# Shaping a nanobody against cobalamin adenosyltransferase

The target is cobalamin adenosyltransferase from Bacteria candidate phyla.

Target sequence: MIMLTNKIAKVAIEDAQKEAEGLGIKISIAVVDEHGIIVNLAKMDGAFVVSPEFAYQKAYTSATLGLPTADIAKYSIPGSPYYNIVNILPGKLTTIEGGLPVIIDGNVVGGVGVGGSSDVTQDTLCAKKAVEILKAHIK

Starting nanobody, numbered sequentially along the chain: QVQLQESGGGLVQPGGSLRLSCAASGDVRNIALMGWYRQSPGKQRELVATILRNGATYHVYSVKGRFTISRENAKNAWYLQMNSLKPEDTGVYYCHALLRTPDFSWGQGTQVTVSS

The predicted pose of the binder on its target:
């Protein structure tokens, strides 16, 4: 079995950055392992200053909960048990769309987070590209 | 579907300790995070502690330093070690899971009574 490595993460990041170029956006992208430890993180030149931090939080959240960040947002409404979920680990958890888990045979092996666009659905498109590459290289 | 079963509640004197257990069965790989909630008499159910898949934990201020959430992955079990118990800790304690489907699962609750 091939593990999530810096080398594999770098390939995934490069392909996500190509997707961002094709969309006309500048992103930051983070790849973390299943514990939320950074494997690789890159900020495209000209991406928003805060985007690396958002990318990290989206990756951390999706890896450690095993869910897209967009799905968690649906359960963070007033009256739900997880209304204040982002306050559980300040600076680590986020409900902002753009984070995806990397899942192989039902097991979470890591997470990808993308930040930097004004349209978070474009962040997710770039994250999906990275996840596809990671899954193709992790057997 | 995930089923949760609490145990370990009981009657204890102030300053005593209890260890609550939560056993999970069914689709346990579907669990995103686990928490303990409690319902004190005449109050709404409130969060006590949470643990994430990577082991990161959170405890509410009123129990921090006295209670510790933990897990034992091999047994699909989660625990709440409750030390230095106070009468205001009296209530029904519920194990709770956020699922990746996503959905919620609740245990049936276990009574903790702290009195002289």
């Amino acid at each position: 079995m091939i593990m999530l490595t810096n080398k594999i993460a770098k390939v995934a990041i490069e392909d996500a950055q190509k997707e961002a170029e094709g969309l006309g956006i500048k992103i930051s992208i983070a790849v973390v392992d299943e514990h939320g430890i950074i494997v690789n993180l890159a900020k495209m030149d000209g991406a928003f200053v805060v985007s690396p931090e958002f990318a990290y939080q989206k990756a951390y959240t999706s890896a450690t909960l095993g869910l897209p960040t967009a799905d968690i947002a649906k359960y963070s409404i007033p009256g739900s048990p997880y209304y204040n979920i982002v306050n559980i680990l300040p600076g680590k958890l986020t409900t902002i769309e753009g984070g995806l888990p990397v899942i192989i045979d039902g097991n979470v092996v890591g997470g990808v987070g993308v930040g930097g666009s004004s349209d978070v659905t474009q962040d997710t498109l770039c994250a999906k590209k990275a996840v596809e590459i990671l899954k193709a290289h992790i057997k | 579907q995930v089923q949760l079963q609490e145990s370990g509640g009981g009657l204890v004197q102030p300053g005593g300790s209890l260890r609550l257990s939560c056993a999970a069965s069914g689709d346990v790989r579907n669990i995103a995070l686990m928490g303990w909630y409690r319902q004190s008499p005449g109050k709404q159910r409130e969060l006590v502690a949470t643990i994430l898949r990577n082991g990161a934990t959170y405890h509410v201020y009123s129990v921090k330093g006295r209670f510790t959430i933990s897990r034992e992955n091999a047994k699909n079990a989660w625990y709440l070690q409750m030390n230095s118990l106070k009468p205001e800790d009296t209530g029904v304690y519920y194990c709770h899971a956020l699922l990746r489907t996503p959905d919620f699962s609740w245990g049936q609750g276990t009574q903790v009574t702290v009195s002289s």

All structures and binding effects here are computed, not measured, and may be mistaken.

## 1. L33F

The binder's L33, in CDR1, rests against the target's L65 and Y82. The predicted effect of L33F on binding is detrimental. Phenylalanine keeps both partners and adds the target's I85, so the contacts do not explain the loss, though the larger, stiffer ring may fit less comfortably. The starting sequence remains the working design.

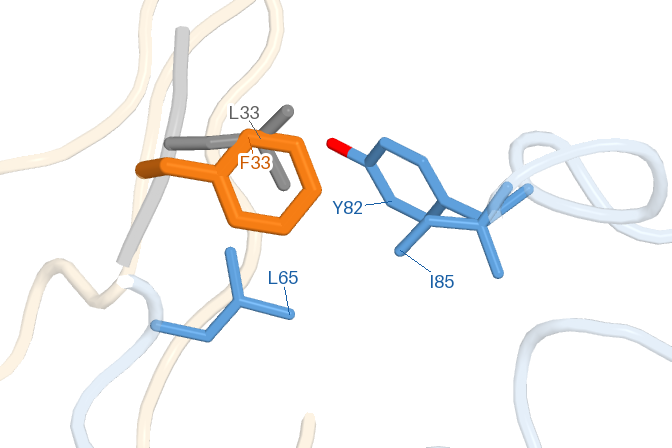
L33F, with the old side chain in gray, the new one in orange, and target residues L65, Y82 and I85 in blue. Only one of the repeated predictions is pictured each time, with dashes for its possible hydrogen bonds; the text counts only contacts that most of the models share.

## 2. Y58G

In CDR2, the binder's Y58 leans on the target's I88. Introducing Y58G raises the predicted affinity, and the substitution is kept. Glycine only grazes the target's I88 and L89, but binder residues L47 and T50 now reach target I85, and binder L52 reaches target Y60. Some CDR1 contacts disappear. Removing the ring probably lets this face of the nanobody settle differently.

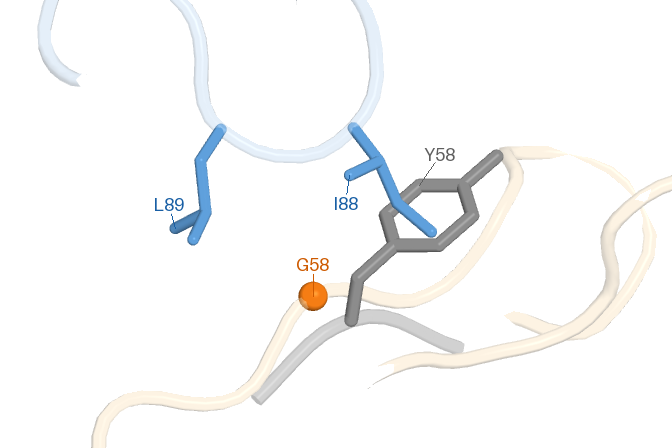
Y58G beside target residues I88 and L89.

## 3. R53T

The binder's R53, in CDR2, lies against the target's T64 and L65. For R53T, the predicted change in binding is negligible, so arginine stays. Threonine trades that packing for a hydrogen bond to the backbone of T64, apparently an even exchange.

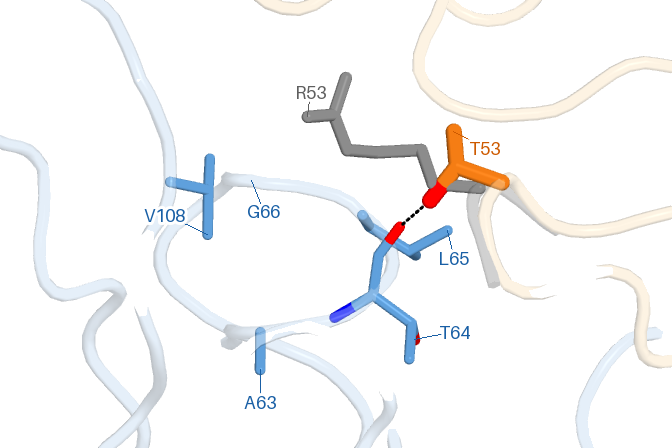
R53T with target residues T64, L65 and V108.

## 4. L52A and G58Y

In CDR2, the binder's L52 nestles among the target's Y60, T64, L89 and L93, while G58 hardly meets the surface. Together, L52A and G58Y have a strongly detrimental predicted effect, and both are dropped. No reliable bound arrangement emerges. Because G58Y restores the original tyrosine, this variant is simply the starting nanobody with L52A, which suggests that leucine is a hydrophobic anchor.

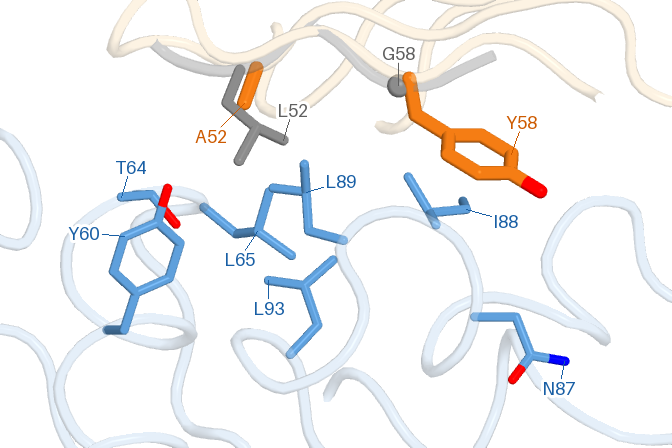
L52A and G58Y with target residues Y60, T64, I88, L89 and L93.

## 5. N30D

The binder's N30, in CDR1, has no lasting contact with the target. Introducing N30D leaves the expected affinity about the same, and the working design stands. Aspartate also finds no partner, which probably explains why its charge is tolerated.

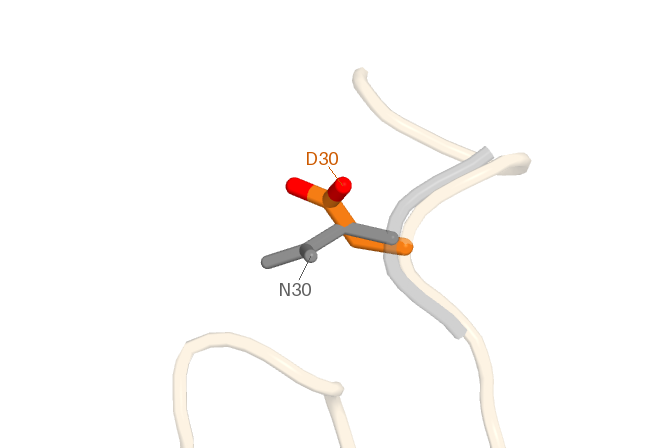
N30D, with no target residue close enough to be drawn.

## 6. A56V

The binder's A56, in CDR2, just brushes the target's Y60. The computed binding shows little change with A56V, which is not retained. Valine reaches the target's L89, but this nonpolar contact seems to add little.

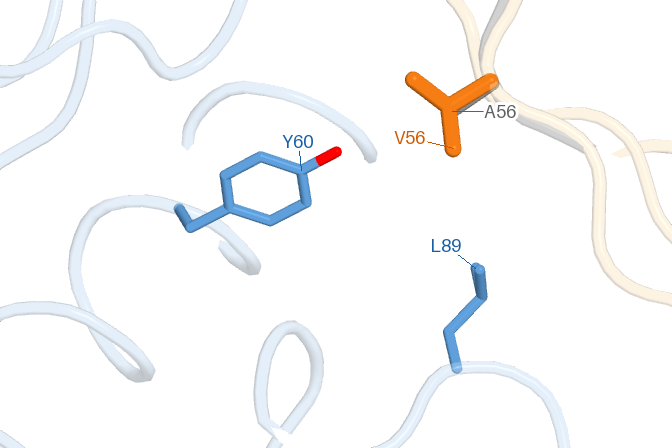
A56V near target residues Y60 and L89.

## 7. L33D

In the working design, L33 of CDR1 touches the target's L65. The modelled effect of L33D is severely detrimental, so leucine stays. Aspartate still meets L65 and forms a hydrogen bond to target Y82, while binder residues A32 and L52 lose contacts. Stripping water from a charged group beside a nonpolar surface probably costs more than the bond repays.

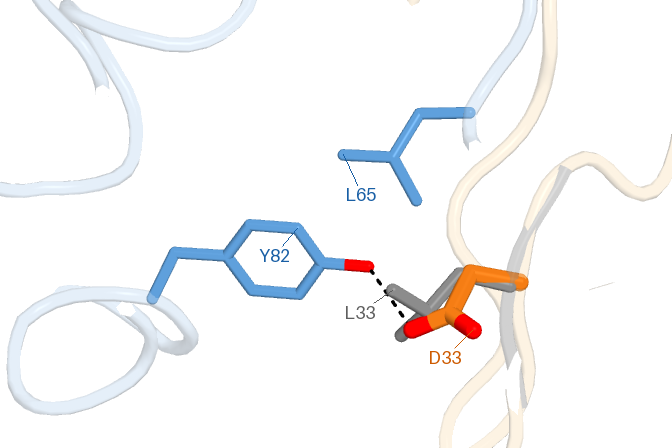
L33D with target residues L65 and Y82.

## 8. L98Y

The binder's L98, in CDR3, sits against the target's L67 and Y82. Introducing L98Y lowers the predicted affinity, and it is set aside. Tyrosine keeps both partners, but binder R53 loses target T64 and L65, and binder L52 loses target L93. Extra bulk in one loop may disturb the seating of another.

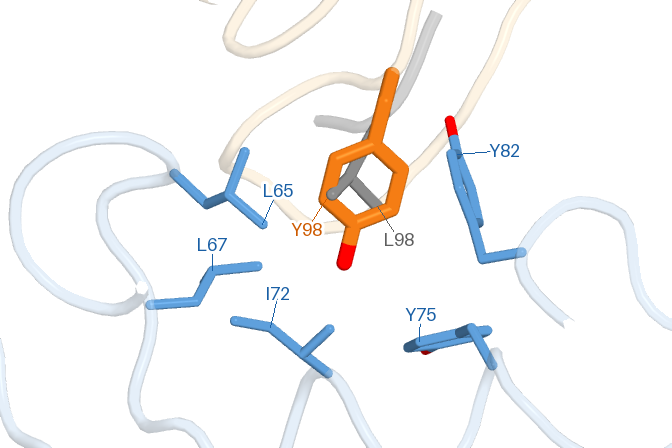
L98Y among target residues L67, Y75 and Y82.

## 9. T50W and N54Y

Both substitutions fall in CDR2. The binder's T50 touches the target's I85 and I88. Its N54 lies against target H35 and T64, with hydrogen bonds to the H35 backbone and to target Y60. The predicted change for T50W with N54Y is a large decrease in binding, and neither is kept. The complex cannot be placed with confidence. Either ring might crowd the interface, but their effects cannot be separated.

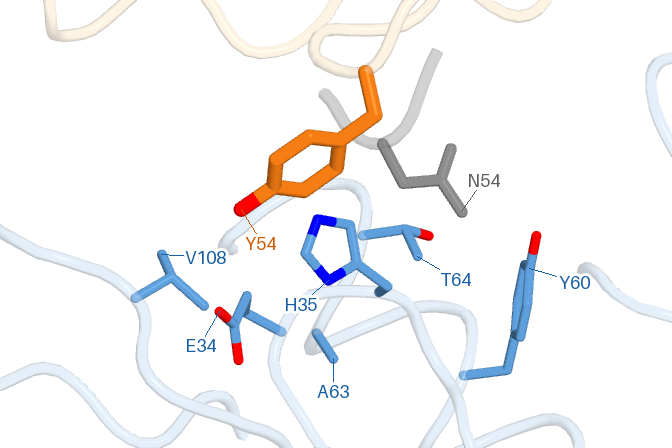
N54Y with target residues H35, Y60 and T64.

## 10. A32S

The binder's A32, in CDR1, contacts the target's L65. The predicted effect of A32S is neutral, leaving the working design unchanged. Serine preserves the contact and adds a hydrogen bond to the L65 backbone, which may merely replace a bond to water.

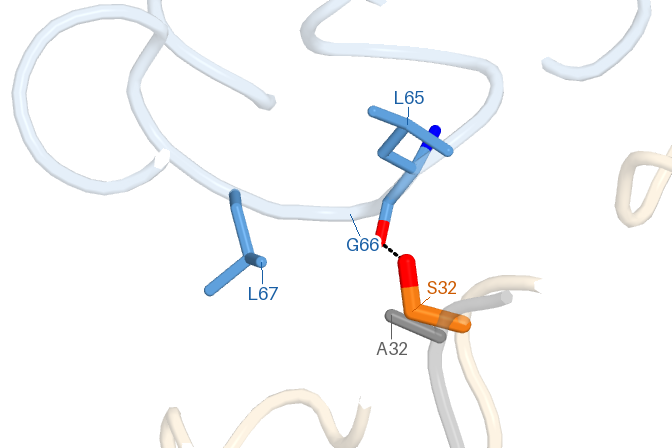
A32S beside target residues L65, G66 and L67.

## 11. N54R and P102G

The binder's N54 forms hydrogen bonds to target H35 and Y60, while its P102, in CDR3, rests on target D71. Introducing N54R with P102G reduces the expected affinity, and both are discarded. Arginine gives up those bonds, instead touching target E34 and bonding to the backbone of target V108. Glycine only skims target L67 and Y75. Lost polar geometry, a floppier CDR3, or both could be responsible.

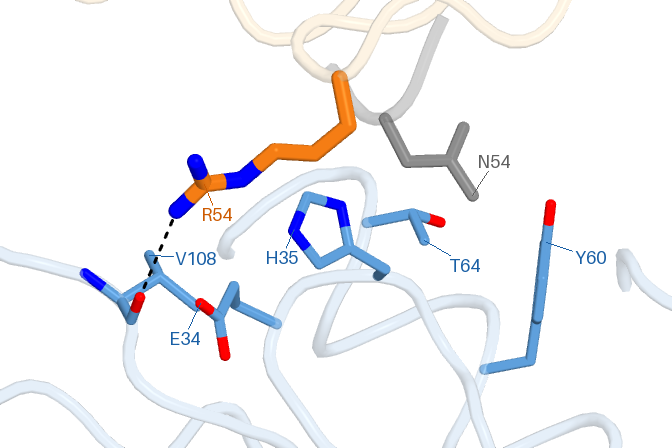
N54R with target residues E34, H35, Y60 and V108.

## 12. T50L

The binder's T50, in CDR2, meets the target's I85 and I88. For T50L, the computed change is an increase in binding, and it joins the working design. Leucine touches the same isoleucines, although binder L47 loses I85. A wholly nonpolar side chain probably suits this greasy patch better than threonine with its hydroxyl. The tryptophan of round 9 may have been too large.

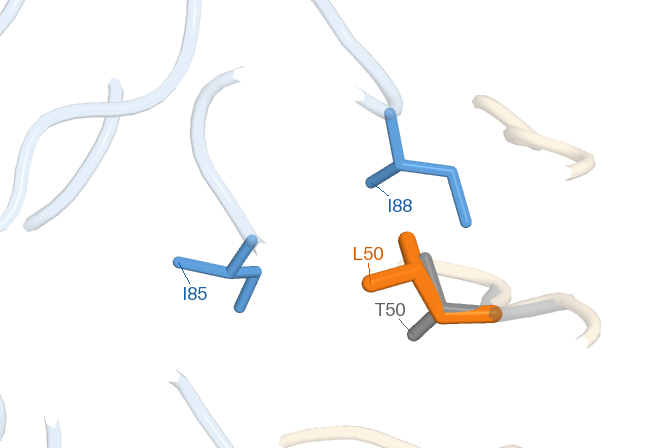
T50L against target residues I85 and I88.

## 13. A32L

The binder's A32 still lies on the target's L65. The effect of A32L on modelled binding is neutral, so it is not carried forward. Leucine shifts to the target's G66 and L67, and contacts elsewhere are both gained and lost. This site appears to have spare room but little reward for filling it.

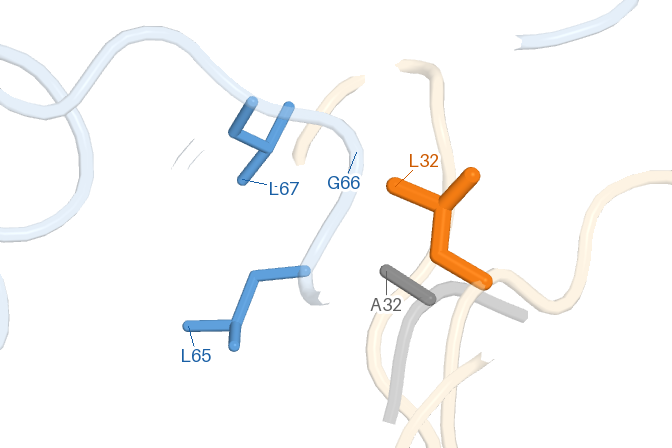
A32L near target residues L65, G66 and L67.

## 14. A32S and R53Y

The binder's A32 and R53 both touch target L65, and R53 also meets target T64. Introducing A32S with R53Y keeps the predicted affinity roughly level, and the pair is not adopted. Serine again bonds to the L65 backbone, while tyrosine scarcely reaches T64. Both positions seem permissive, though opposing effects could be cancelling.

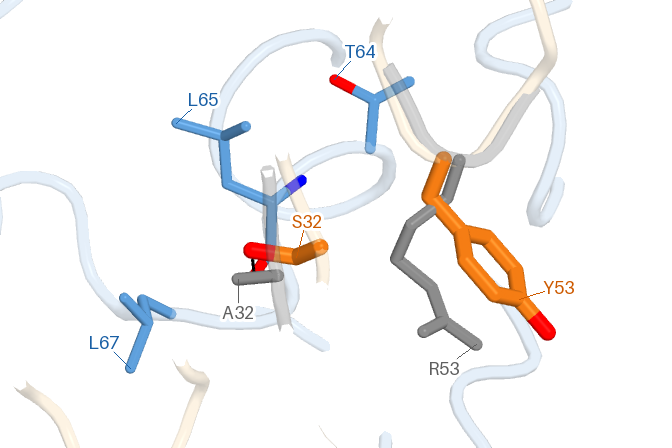
A32S and R53Y with target residues T64, L65 and L67.

## 15. G58L

The binder's G58, in CDR2, makes only glancing contact with target I88. The prediction for G58L is a steep decrease in binding, so glycine remains. Leucine presses against the target's I88 and L89, but binder L50 loses target I85 and binder L52 loses target Y60. Those same contacts appeared at positions 50 and 52 when tyrosine was removed in round 2, suggesting that bulk here props the neighboring residues away.

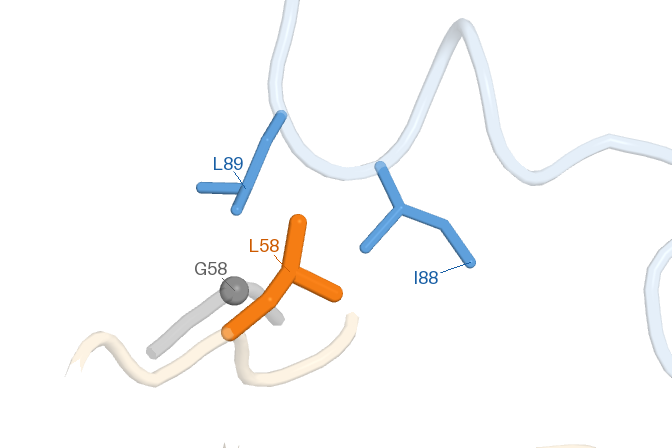
G58L beside target residues I88 and L89.

## 16. A32S and A97I

The binder's A32 touches target L65, whereas its A97, in CDR3, has no stable target contact. The predicted effect of A32S with A97I is favorable, and both are kept. Serine bonds to the L65 backbone, and isoleucine remains out of contact. Binder L33 gains target Y82, binder R100 gains target G66, and the backbones of binder R53 and target T64 form a hydrogen bond. Since A32S alone was neutral in round 10, I97 may help by shaping CDR3, but it is never tested separately.

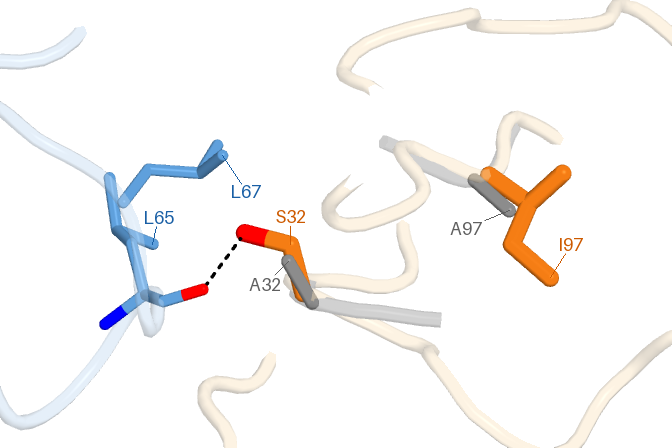
A32S and A97I with target residues L65 and L67.

## What this target wants from a binder

The best design carries A32S, T50L, Y58G and A97I. It is predicted to bind far better than the start, with a confidently modelled interface.

Final sequence: QVQLQESGGGLVQPGGSLRLSCAASGDVRNISLMGWYRQSPGKQRELVALILRNGATGHVYSVKGRFTISRENAKNAWYLQMNSLKPEDTGVYYCHILLRTPDFSWGQGTQVTVSS

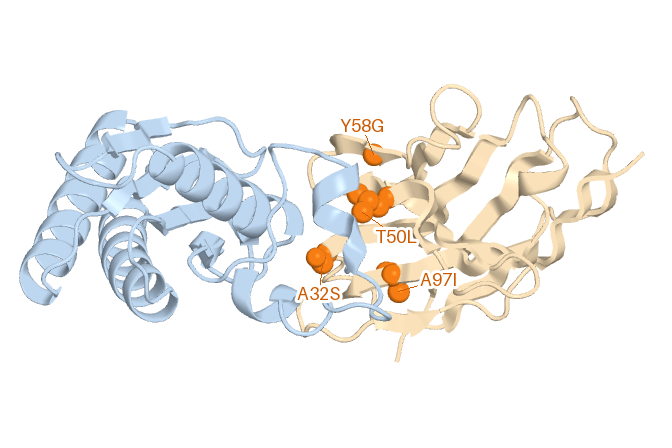
The final complex, with the target in pale blue, the binder in pale orange, and side chains that differ from the start as orange spheres.

The predictions favor leucine at four binder positions: L33 against target L65 and Y82, L50 against target I85 and I88, L52 against target T64, L89 and L93, and L98 against target L67 and Y82. They also favor glycine at 58 and the pairing of S32 with I97.

Around this core, binder N54 bonds to target H35 and Y60 and appears worth preserving, though it is only changed in paired substitutions. Binder Y37, H96 and F104 engage the target loop holding Y75, P81 and Y82, and binder R100 bonds to the target's backbone, but none of these is varied. Binder positions 30, 32, 53 and 56 tolerate the single substitutions tried.

The predictions disfavor bulk at 58, aspartate or phenylalanine at 33, tyrosine at 98, alanine at 52, and large aromatics at 50 and 54 together. Overall they favor nonpolar side chains of moderate size that leave their neighbors room to reach the target.